# Editing a nanobody against a TipAS antibiotic-recognition domain

The target was a protein containing a TipAS antibiotic-recognition domain, and the sequence here may cover just one domain. The site was mostly helical, with aromatic and aliphatic side chains lying beside polar and charged ones.

Target sequence: MAAGTPVADPAVQAEMDTHYQSVRRFRTPNAAAYKGLGRTYVEDPQFRSNYDKIADGLAAYQRDAMDAYADTRLS

Starting nanobody (VHH): QVQLQESGGGLVQPGGSLRLSCAASGTLFFLLALGWYRQAPGKERELVASIDPLGRTEYAESVEGRFTISRDNVKNTLYLQMNSLKPEDTAMYYCRDEVRESWGQGTQVTVSS

In silico complex, binder last:
């Protein structure tokens, strides 16, 4: 799933498109706003803990994948 | 593809509480926007509550303050806590993957004196 696969990998970015479509149902973020949402995963202790329970390092990986998505698809 | 299975419905008195669960099978639950919908006989399905991957929520006006949507991304489970139940809450309740527009099979909630 996340371990070892670069965030820019097309399969990972397709997964981030699903995440983006889910997020934009609430409000459509621009590139900066999407990156800001990505920081929540690592900067909020509850988010970080909950996501790292799913898979080791997932919170930081999610943030990095969202950054890559914003840079390539939203800018 | 996500498969969804609702549970937790039943018969409850007015003013009572009930918690619905929606178990999802799939490795990408944490990426999804999810919702609870309900359908009373002879009526269209209506949105009850939705939640996105960041935990941001929306509620139908008729249930706001009484119902709480939540999610557990480790257990791949969506919840609906229903408090202060009224007879008009009687319906079949469904969970939904909001992006792919797929549905569970439903769980019946009946509120009667």
């Amino acid at each position: 799933m996340a371990a070892g696969t670069p965030v820019a990998d097309p399969a990972v970015q397709a997964e981030m498109d699903t995440h983006y479509q889910s997020v934009r149902r609430f409000r459509t973020p621009n590139a900066a706003a999407y990156k800001g949402l990505g920081r929540t995963y690592v900067e909020d202790p509850q988010f970080r803990s909950n996501y790292d329970k799913i898979a080791d390092g997932l919170a930081a990986y999610q943030r990095d994948a969202m950054d890559a998505y914003a840079d390539t698809r939203l800018s | 593809q996500v498969q969804l299975q609702e549970s937790g419905g039943g018969l409850v008195q007015p003013g009572g509480s009930l918690r619905l669960s929606c178990a999802a099978s799939g490795t990408l639950f944490f990426l999804l926007a999810l919702g609870w919908y309900r359908q009373a006989p002879g009526k269209e399905r209506e949105l009850v509550a939705s939640i996105d991957p960041l935990g941001r929520t929306e509620y139908a006006e008729s249930v706001e303050g009484r119902f709480t949507i939540s999610r557990d991304n480790v257990k791949n489970t969506l919840y609906l806590q229903m408090n202060s139940l009224k007879p008009e809450d009687t319906a079949m309740y469904y969970c939904r993957d909001e992006v792919r527009e797929s549905w569970g099979q439903g769980t019946q909630v009946t509120v009667s004196s």

All structures and outcomes here came from computational prediction, with nothing measured in an assay. Numbering runs sequentially along each chain and follows no antibody scheme. Each variant was compared with its parent, the best design up to that point, and carried a pair of edits, so explanations involving a single residue are inferences.

## CDR1 and CDR2 against the target helices

The variant with P53V and G55L, both in CDR2, was predicted to bind far more loosely than its parent, the starting design. Binder Pro53 had rested against target His19, Ser22 and Val23, with a backbone hydrogen bond to target Tyr51, while binder Gly55 had no consistent contact. The variant could not be placed reliably on the target. Proline and glycine both have unusual backbone preferences, so replacing them may have reshaped the loop.

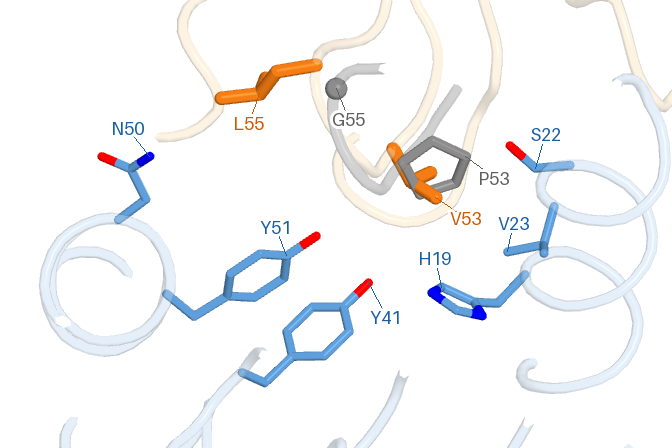
P53V and G55L near target His19, Ser22, Val23 and Tyr51, with old side chains gray, new ones orange and target residues blue. Each close-up shows one of several predicted models, with close polar atoms joined by dashes; the discussion ignores those that don't recur across predictions.

The outcome of T27K and L31Y in CDR1 was a large loss in predicted engagement. Binder Thr27 had only grazed target Met1, but Leu31 had lain against target Glu15 and His19 and made a backbone hydrogen bond to target Ser22. No dependable arrangement emerged for the variant. A longer, more rigid tyrosine may not have fitted where leucine had.

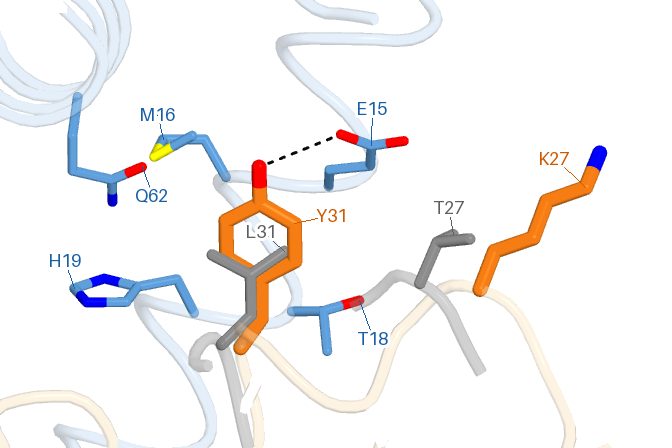
L31Y and T27K, with target Glu15, Met16, Thr18 and His19.

In the modelled complex, the variant with L54Y in CDR2 and R100K in CDR3 bound much less favorably than the parent. Binder Leu54 had occupied a hydrophobic patch formed by target Leu37, Tyr41 and Phe47, whereas Arg100 had hardly reached target Thr18. The new contacts were too uncertain to read. Since lysine preserved the charge at a marginal position, crowding by tyrosine or burial of its hydroxyl seemed the likelier cause.

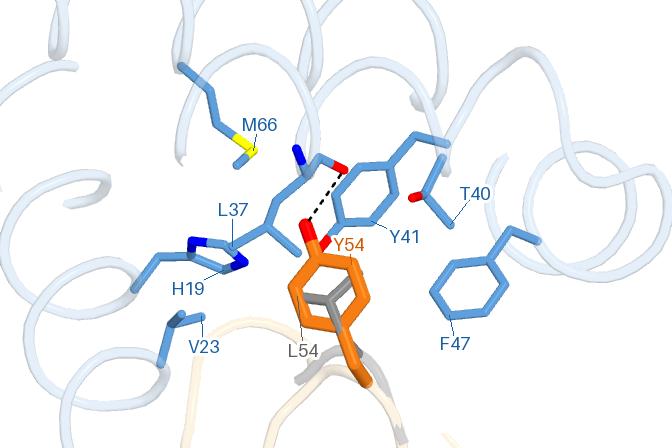
L54Y among target Leu37, Tyr41 and Phe47.

With L28F and L31F in CDR1, predicted binding fell sharply. Both binder leucines had touched target Glu15, and Leu31 also met target His19. The variant had no trustworthy binding geometry. Phenylalanine kept both positions hydrophobic, which suggested that shape mattered here and that tyrosine's hydroxyl need not have been the earlier problem at position 31.

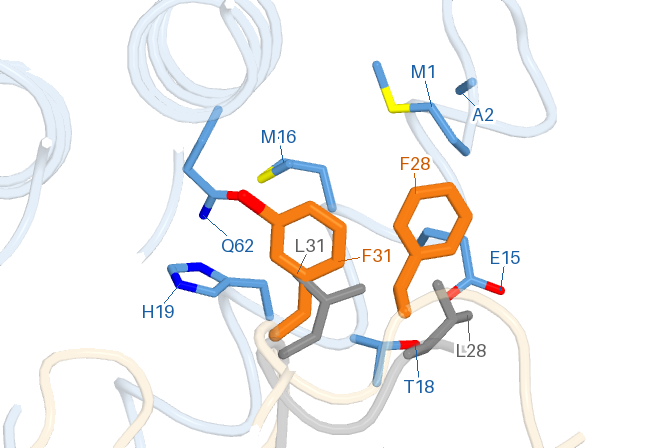
L31F and L28F beside target Glu15, Met16 and His19.

Together, P53V and R56I in CDR2 were predicted to destabilize the complex severely. Besides removing the proline, this pair replaced binder Arg56, which had hydrogen-bonded to the backbone of target Val23 and leaned on target Phe26. Isoleucine's side chain cannot make that bond, but without a reliable structure its effect could not be told from that of P53V. The starting design remained the parent.

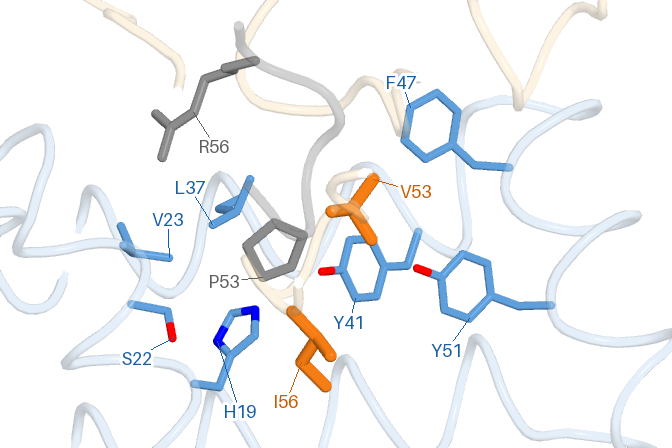
P53V and R56I, with target His19, Ser22, Val23 and Tyr51.

## Contacts from target Glu15 to Arg27, and the patch at target Tyr51

What R56M in CDR2 and V99Y in CDR3 did to predicted binding was improve it, and both edits were carried forward. Binder Met56 gave up arginine's hydrogen bond to target Val23, stayed against target Phe26 and added target Arg27. A flexible, neutral side chain plausibly suited an aromatic ring with a positive charge next door. At binder position 99, valine had touched target Gln21 and Ser22, while the larger tyrosine lay across target Thr18 and Gln21.

Other contacts shifted too. Binder Leu31 reached target Met16, binder Ser50 hydrogen-bonded to target Arg25, and binder Asp52 formed a salt bridge with target Arg27. Binder Arg96 no longer sat near the like charge of target Arg25, though the backbone bond from binder Pro53 to target Tyr51 was lost. The gain could have come from either edit or from this wider adjustment.

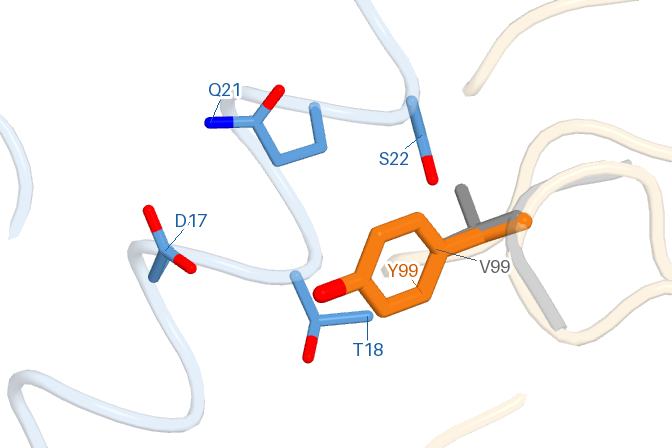
V99Y alongside target Asp17, Thr18, Gln21 and Ser22.

The CDR1 variant with L31S and L32F was predicted to hold the target far more loosely than this new parent. Binder Leu31 had covered target Glu15, Met16 and His19, while Leu32 only brushed target Thr18 and Ser22. The variant's placement was uncertain. Serine would have supplied much less nonpolar surface, and the added ring next door may have disturbed the loop.

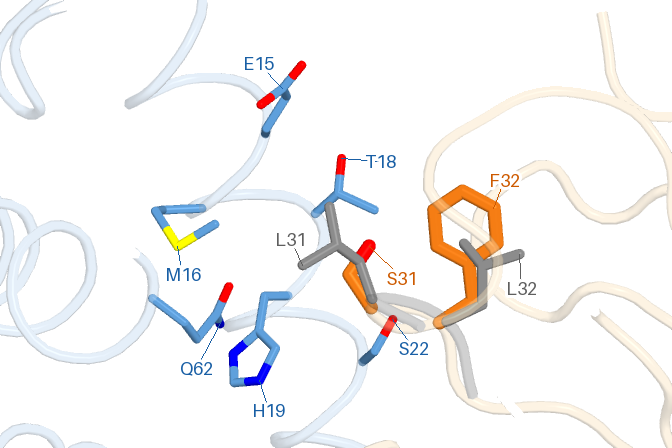
L31S and L32F, overlaid on the parent's pose, with target Glu15, Met16, His19 and Ser22.

For F30L in CDR1 and T57V in CDR2, the result was a large loss of computed engagement. Binder Phe30 had nestled against target Tyr51, Ile54 and Leu58, whereas Thr57 made only glancing contact with target Phe26. No convincing complex was obtained. Leucine, though hydrophobic, may have lacked the reach and flat face needed to cover that patch.

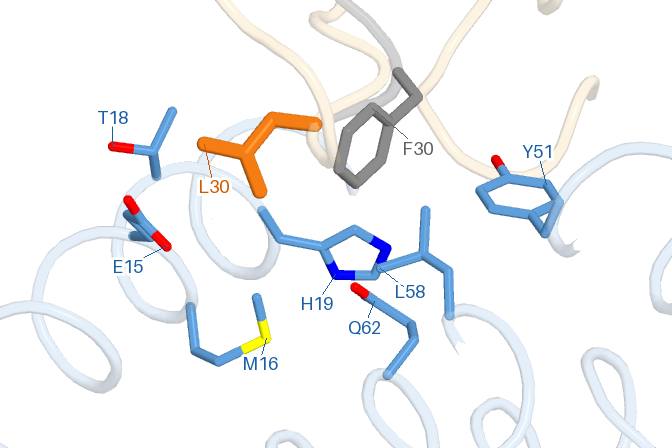
F30L, superposed on the parent's pose, near target His19, Tyr51 and Leu58.

In the prediction, the variant with L28N in CDR1 and Y99R in CDR3 bound far less favorably than the parent. Binder Leu28 had contacted target Glu15, and Tyr99 had covered target Thr18 and Gln21. What the replacements touched could not be established. One possibility was repulsion between the new arginine and target Arg25, a helical turn beyond Gln21, although the asparagine could also have contributed.

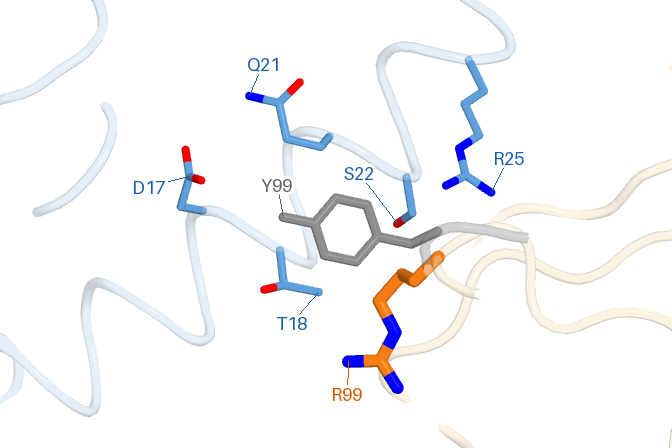
Y99R, with target Thr18, Gln21 and Arg25.

With L28S and F30Y in CDR1, predicted binding rose, and this variant became the parent, retaining Met56 and Tyr99. Binder Ser28 hydrogen-bonded to target Glu15, where leucine had merely rested against it, and a hydroxyl is a natural partner for a carboxylate. Binder Tyr30 kept the ring's contacts with target Tyr51, Ile54 and Leu58. A hydrogen bond from binder framework Asn73 to target Tyr51 disappeared. Serine's new bond was the most visible explanation, but neither edit was tested alone.

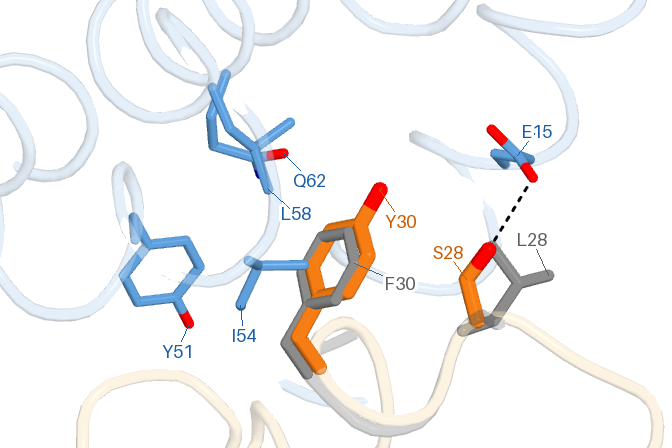
F30Y and L28S beside target Glu15, Tyr51, Ile54 and Leu58.

## CDR2 at target Phe26, and the CDR3 edge

D52G in CDR2 with R100T in CDR3 greatly destabilized the modelled complex. In the current parent, binder Asp52 lay against target Phe26, and binder Arg100 hydrogen-bonded to target Thr18. The variant gave no reliable placement. Glycine removed a contacting side chain and may have loosened CDR2, while threonine was probably too short to reproduce arginine's bond.

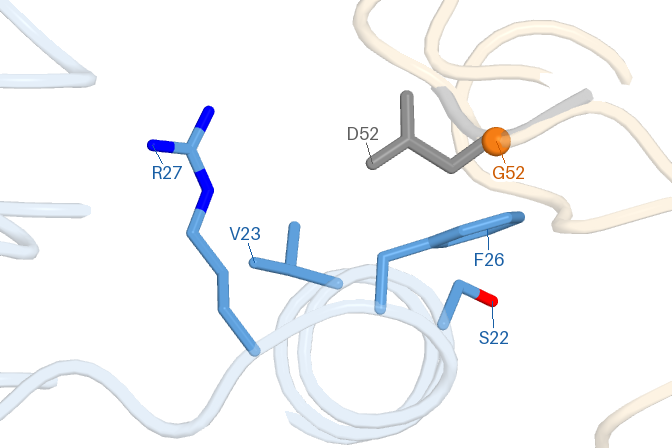
D52G near target Ser22, Val23, Phe26 and Arg27.

The effect of D52V and T57I in CDR2 was to reduce predicted binding heavily. Both binder positions had bordered target Phe26, Asp52 directly and Thr57 only marginally, and the variant's contacts were unresolved. Adding hydrophobic side chains beside an aromatic ring was evidently not enough. Both substitutions at position 52 were consistent with aspartate supporting the loop or complementing nearby target Arg27.

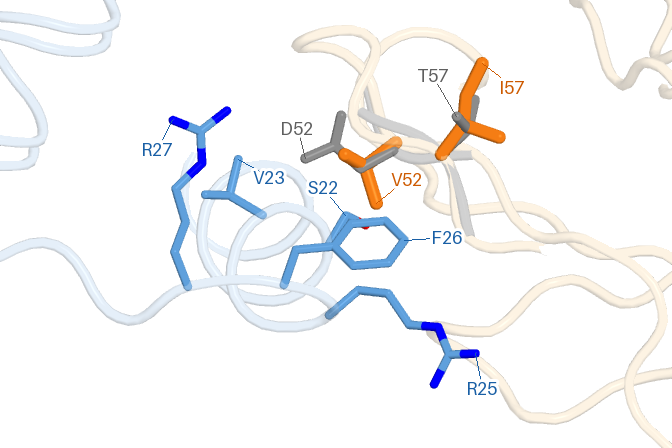
D52V and T57I, overlaid on the parent's pose, with target Arg25, Phe26 and Arg27.

Carrying T57Y and E58I in CDR2, the nanobody was predicted to bind much more loosely. Binder Tyr57 skimmed target Phe26 just as threonine had. Binder Ile58 kept glutamate's contact with that ring but lost its salt bridge to target Arg25, and binder Met56 also came away from the ring. New contacts, binder Ser50 against target Phe26 and a restored hydrogen bond from binder Asn73 to target Tyr51, did not compensate. The missing charge pair was the leading suspect.

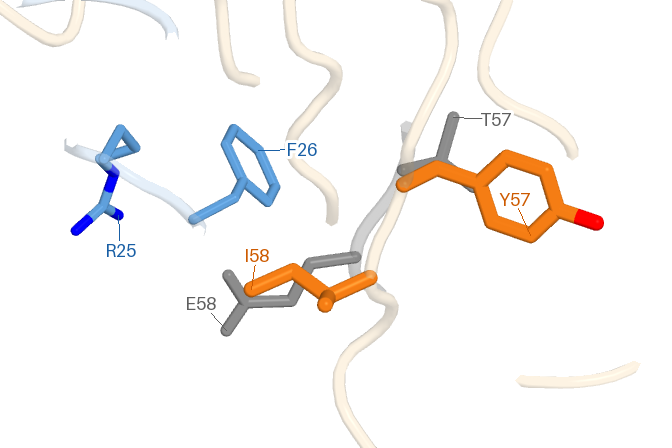
E58I and T57Y beside target Arg25 and Phe26.

The outcome of T57F in CDR2 and Y99S in CDR3 was essentially no change in predicted engagement, so the parent was kept. Binder Phe57 still scarcely met target Phe26. Binder Ser99 exchanged tyrosine's contacts with target Thr18 and Gln21 for a hydrogen bond to target Ser22, possibly an even trade. Tolerance of a ring at position 57 also pointed toward E58I as the cause of the preceding loss.

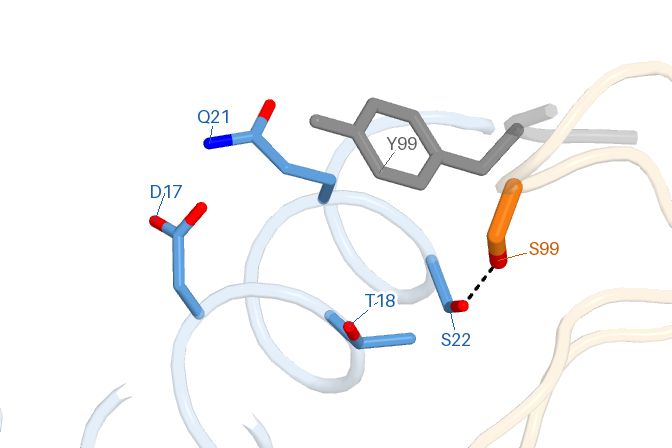
Y99S, with target Thr18, Gln21 and Ser22.

## The hydrophobic surfaces at target Tyr41 and Tyr51

In the computed complex, the CDR2 variant with L54K and E58V bound far less favorably than the parent. Binder Leu54 had sat among target Leu37, Tyr41 and Phe47, and binder Glu58 had paired with target Arg25 while touching target Phe26. No clear binding mode emerged, but either edit could have been costly: lysine brought a charge to a nonpolar patch, and valine removed one from a salt bridge.

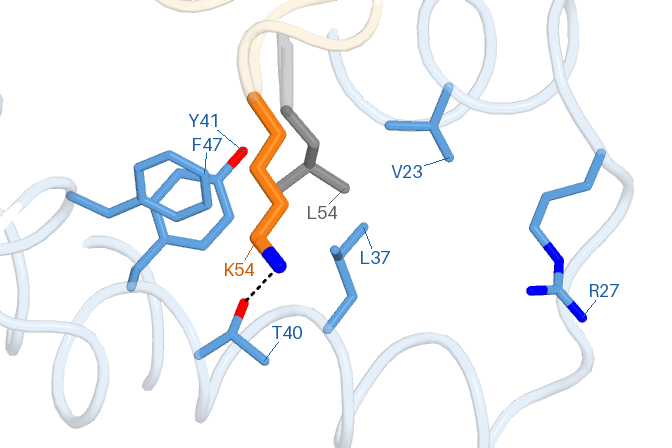
L54K among target Leu37, Tyr41 and Phe47.

With Y30M in CDR1 and P53S in CDR2, expected binding dropped steeply. Binder Tyr30 had covered target Tyr51, Ile54 and Leu58. Binder Pro53 had met target His19 and Ser22 and, in this parent, again made its backbone bond to target Tyr51. The variant could not be positioned with confidence, perhaps because flexible residues had replaced rigid rings in both loops.

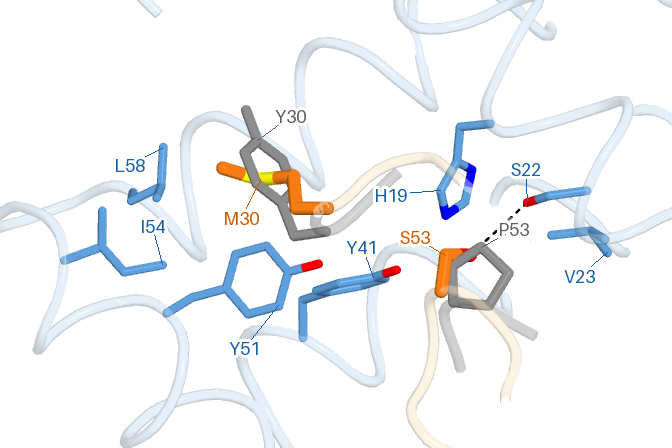
P53S and Y30M near target His19, Ser22, Tyr51 and Ile54.

Y30I in CDR1 with P53V in CDR2 was predicted to destabilize the complex strongly. The same parent contacts around target Tyr51 and His19 were at stake, and again no dependable structure showed what replaced them. Both new residues were hydrophobic but branched close to the backbone, suggesting that nonpolar character could not stand in for the original shapes.

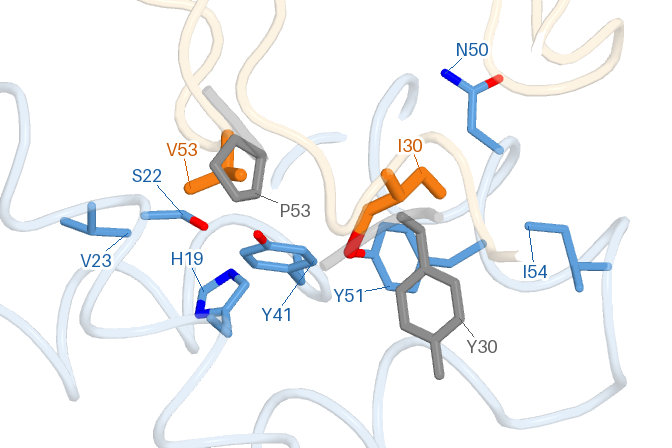
P53V and Y30I, with target His19, Ser22, Tyr51 and Ile54.

## The whole interface

The best design carried L28S, F30Y, R56M and V99Y. Its predicted binding was far better than that of the starting design, and its modelled interface was moderately confident.

Final sequence: QVQLQESGGGLVQPGGSLRLSCAASGTSFYLLALGWYRQAPGKERELVASIDPLGMTEYAESVEGRFTISRDNVKNTLYLQMNSLKPEDTAMYYCRDEYRESWGQGTQVTVSS

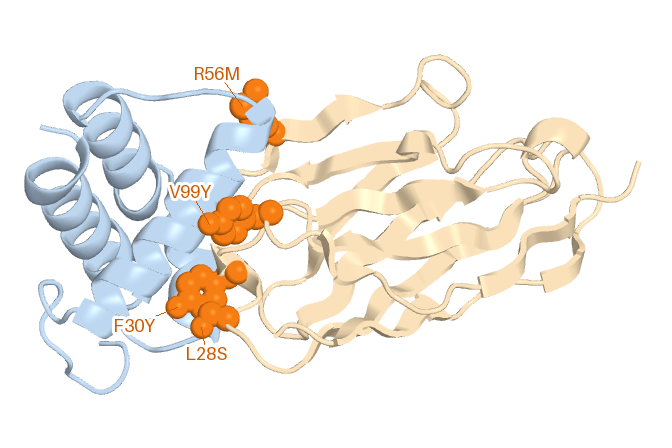
The whole final complex, with the target pale blue, the binder pale orange and side chains that differ from the start as orange spheres.

In CDR1, the predictions favored an aromatic ring at binder position 30 against target Tyr51, Ile54 and Leu58, and leucine at 31 against target Glu15, Met16 and His19. Serine at 28 offered target Glu15 a hydrogen bond, though the asparagine variant gave no support to polar residues there in general.

In CDR2, they favored keeping Asp52 and Pro53, with Leu54 in the patch formed by target Leu37, Tyr41 and Phe47. Methionine at 56 suited target Phe26 and Arg27. Glutamate at 58 paired with target Arg25, as did the unedited Glu98 in CDR3. Binder position 57 contributed little contact, position 99 appeared to accept either tyrosine or serine, and Arg100 supplied a hydrogen bond to target Thr18.

The predictions disfavored variants that removed the ring at binder position 30, put an aromatic residue or serine at 31, replaced Asp52 or Pro53, put tyrosine or lysine at 54, removed the acid at 58, or placed arginine at 99. Because every edit had a partner, these preferences were best supported where different pairings agreed, as at positions 30, 31 and 53.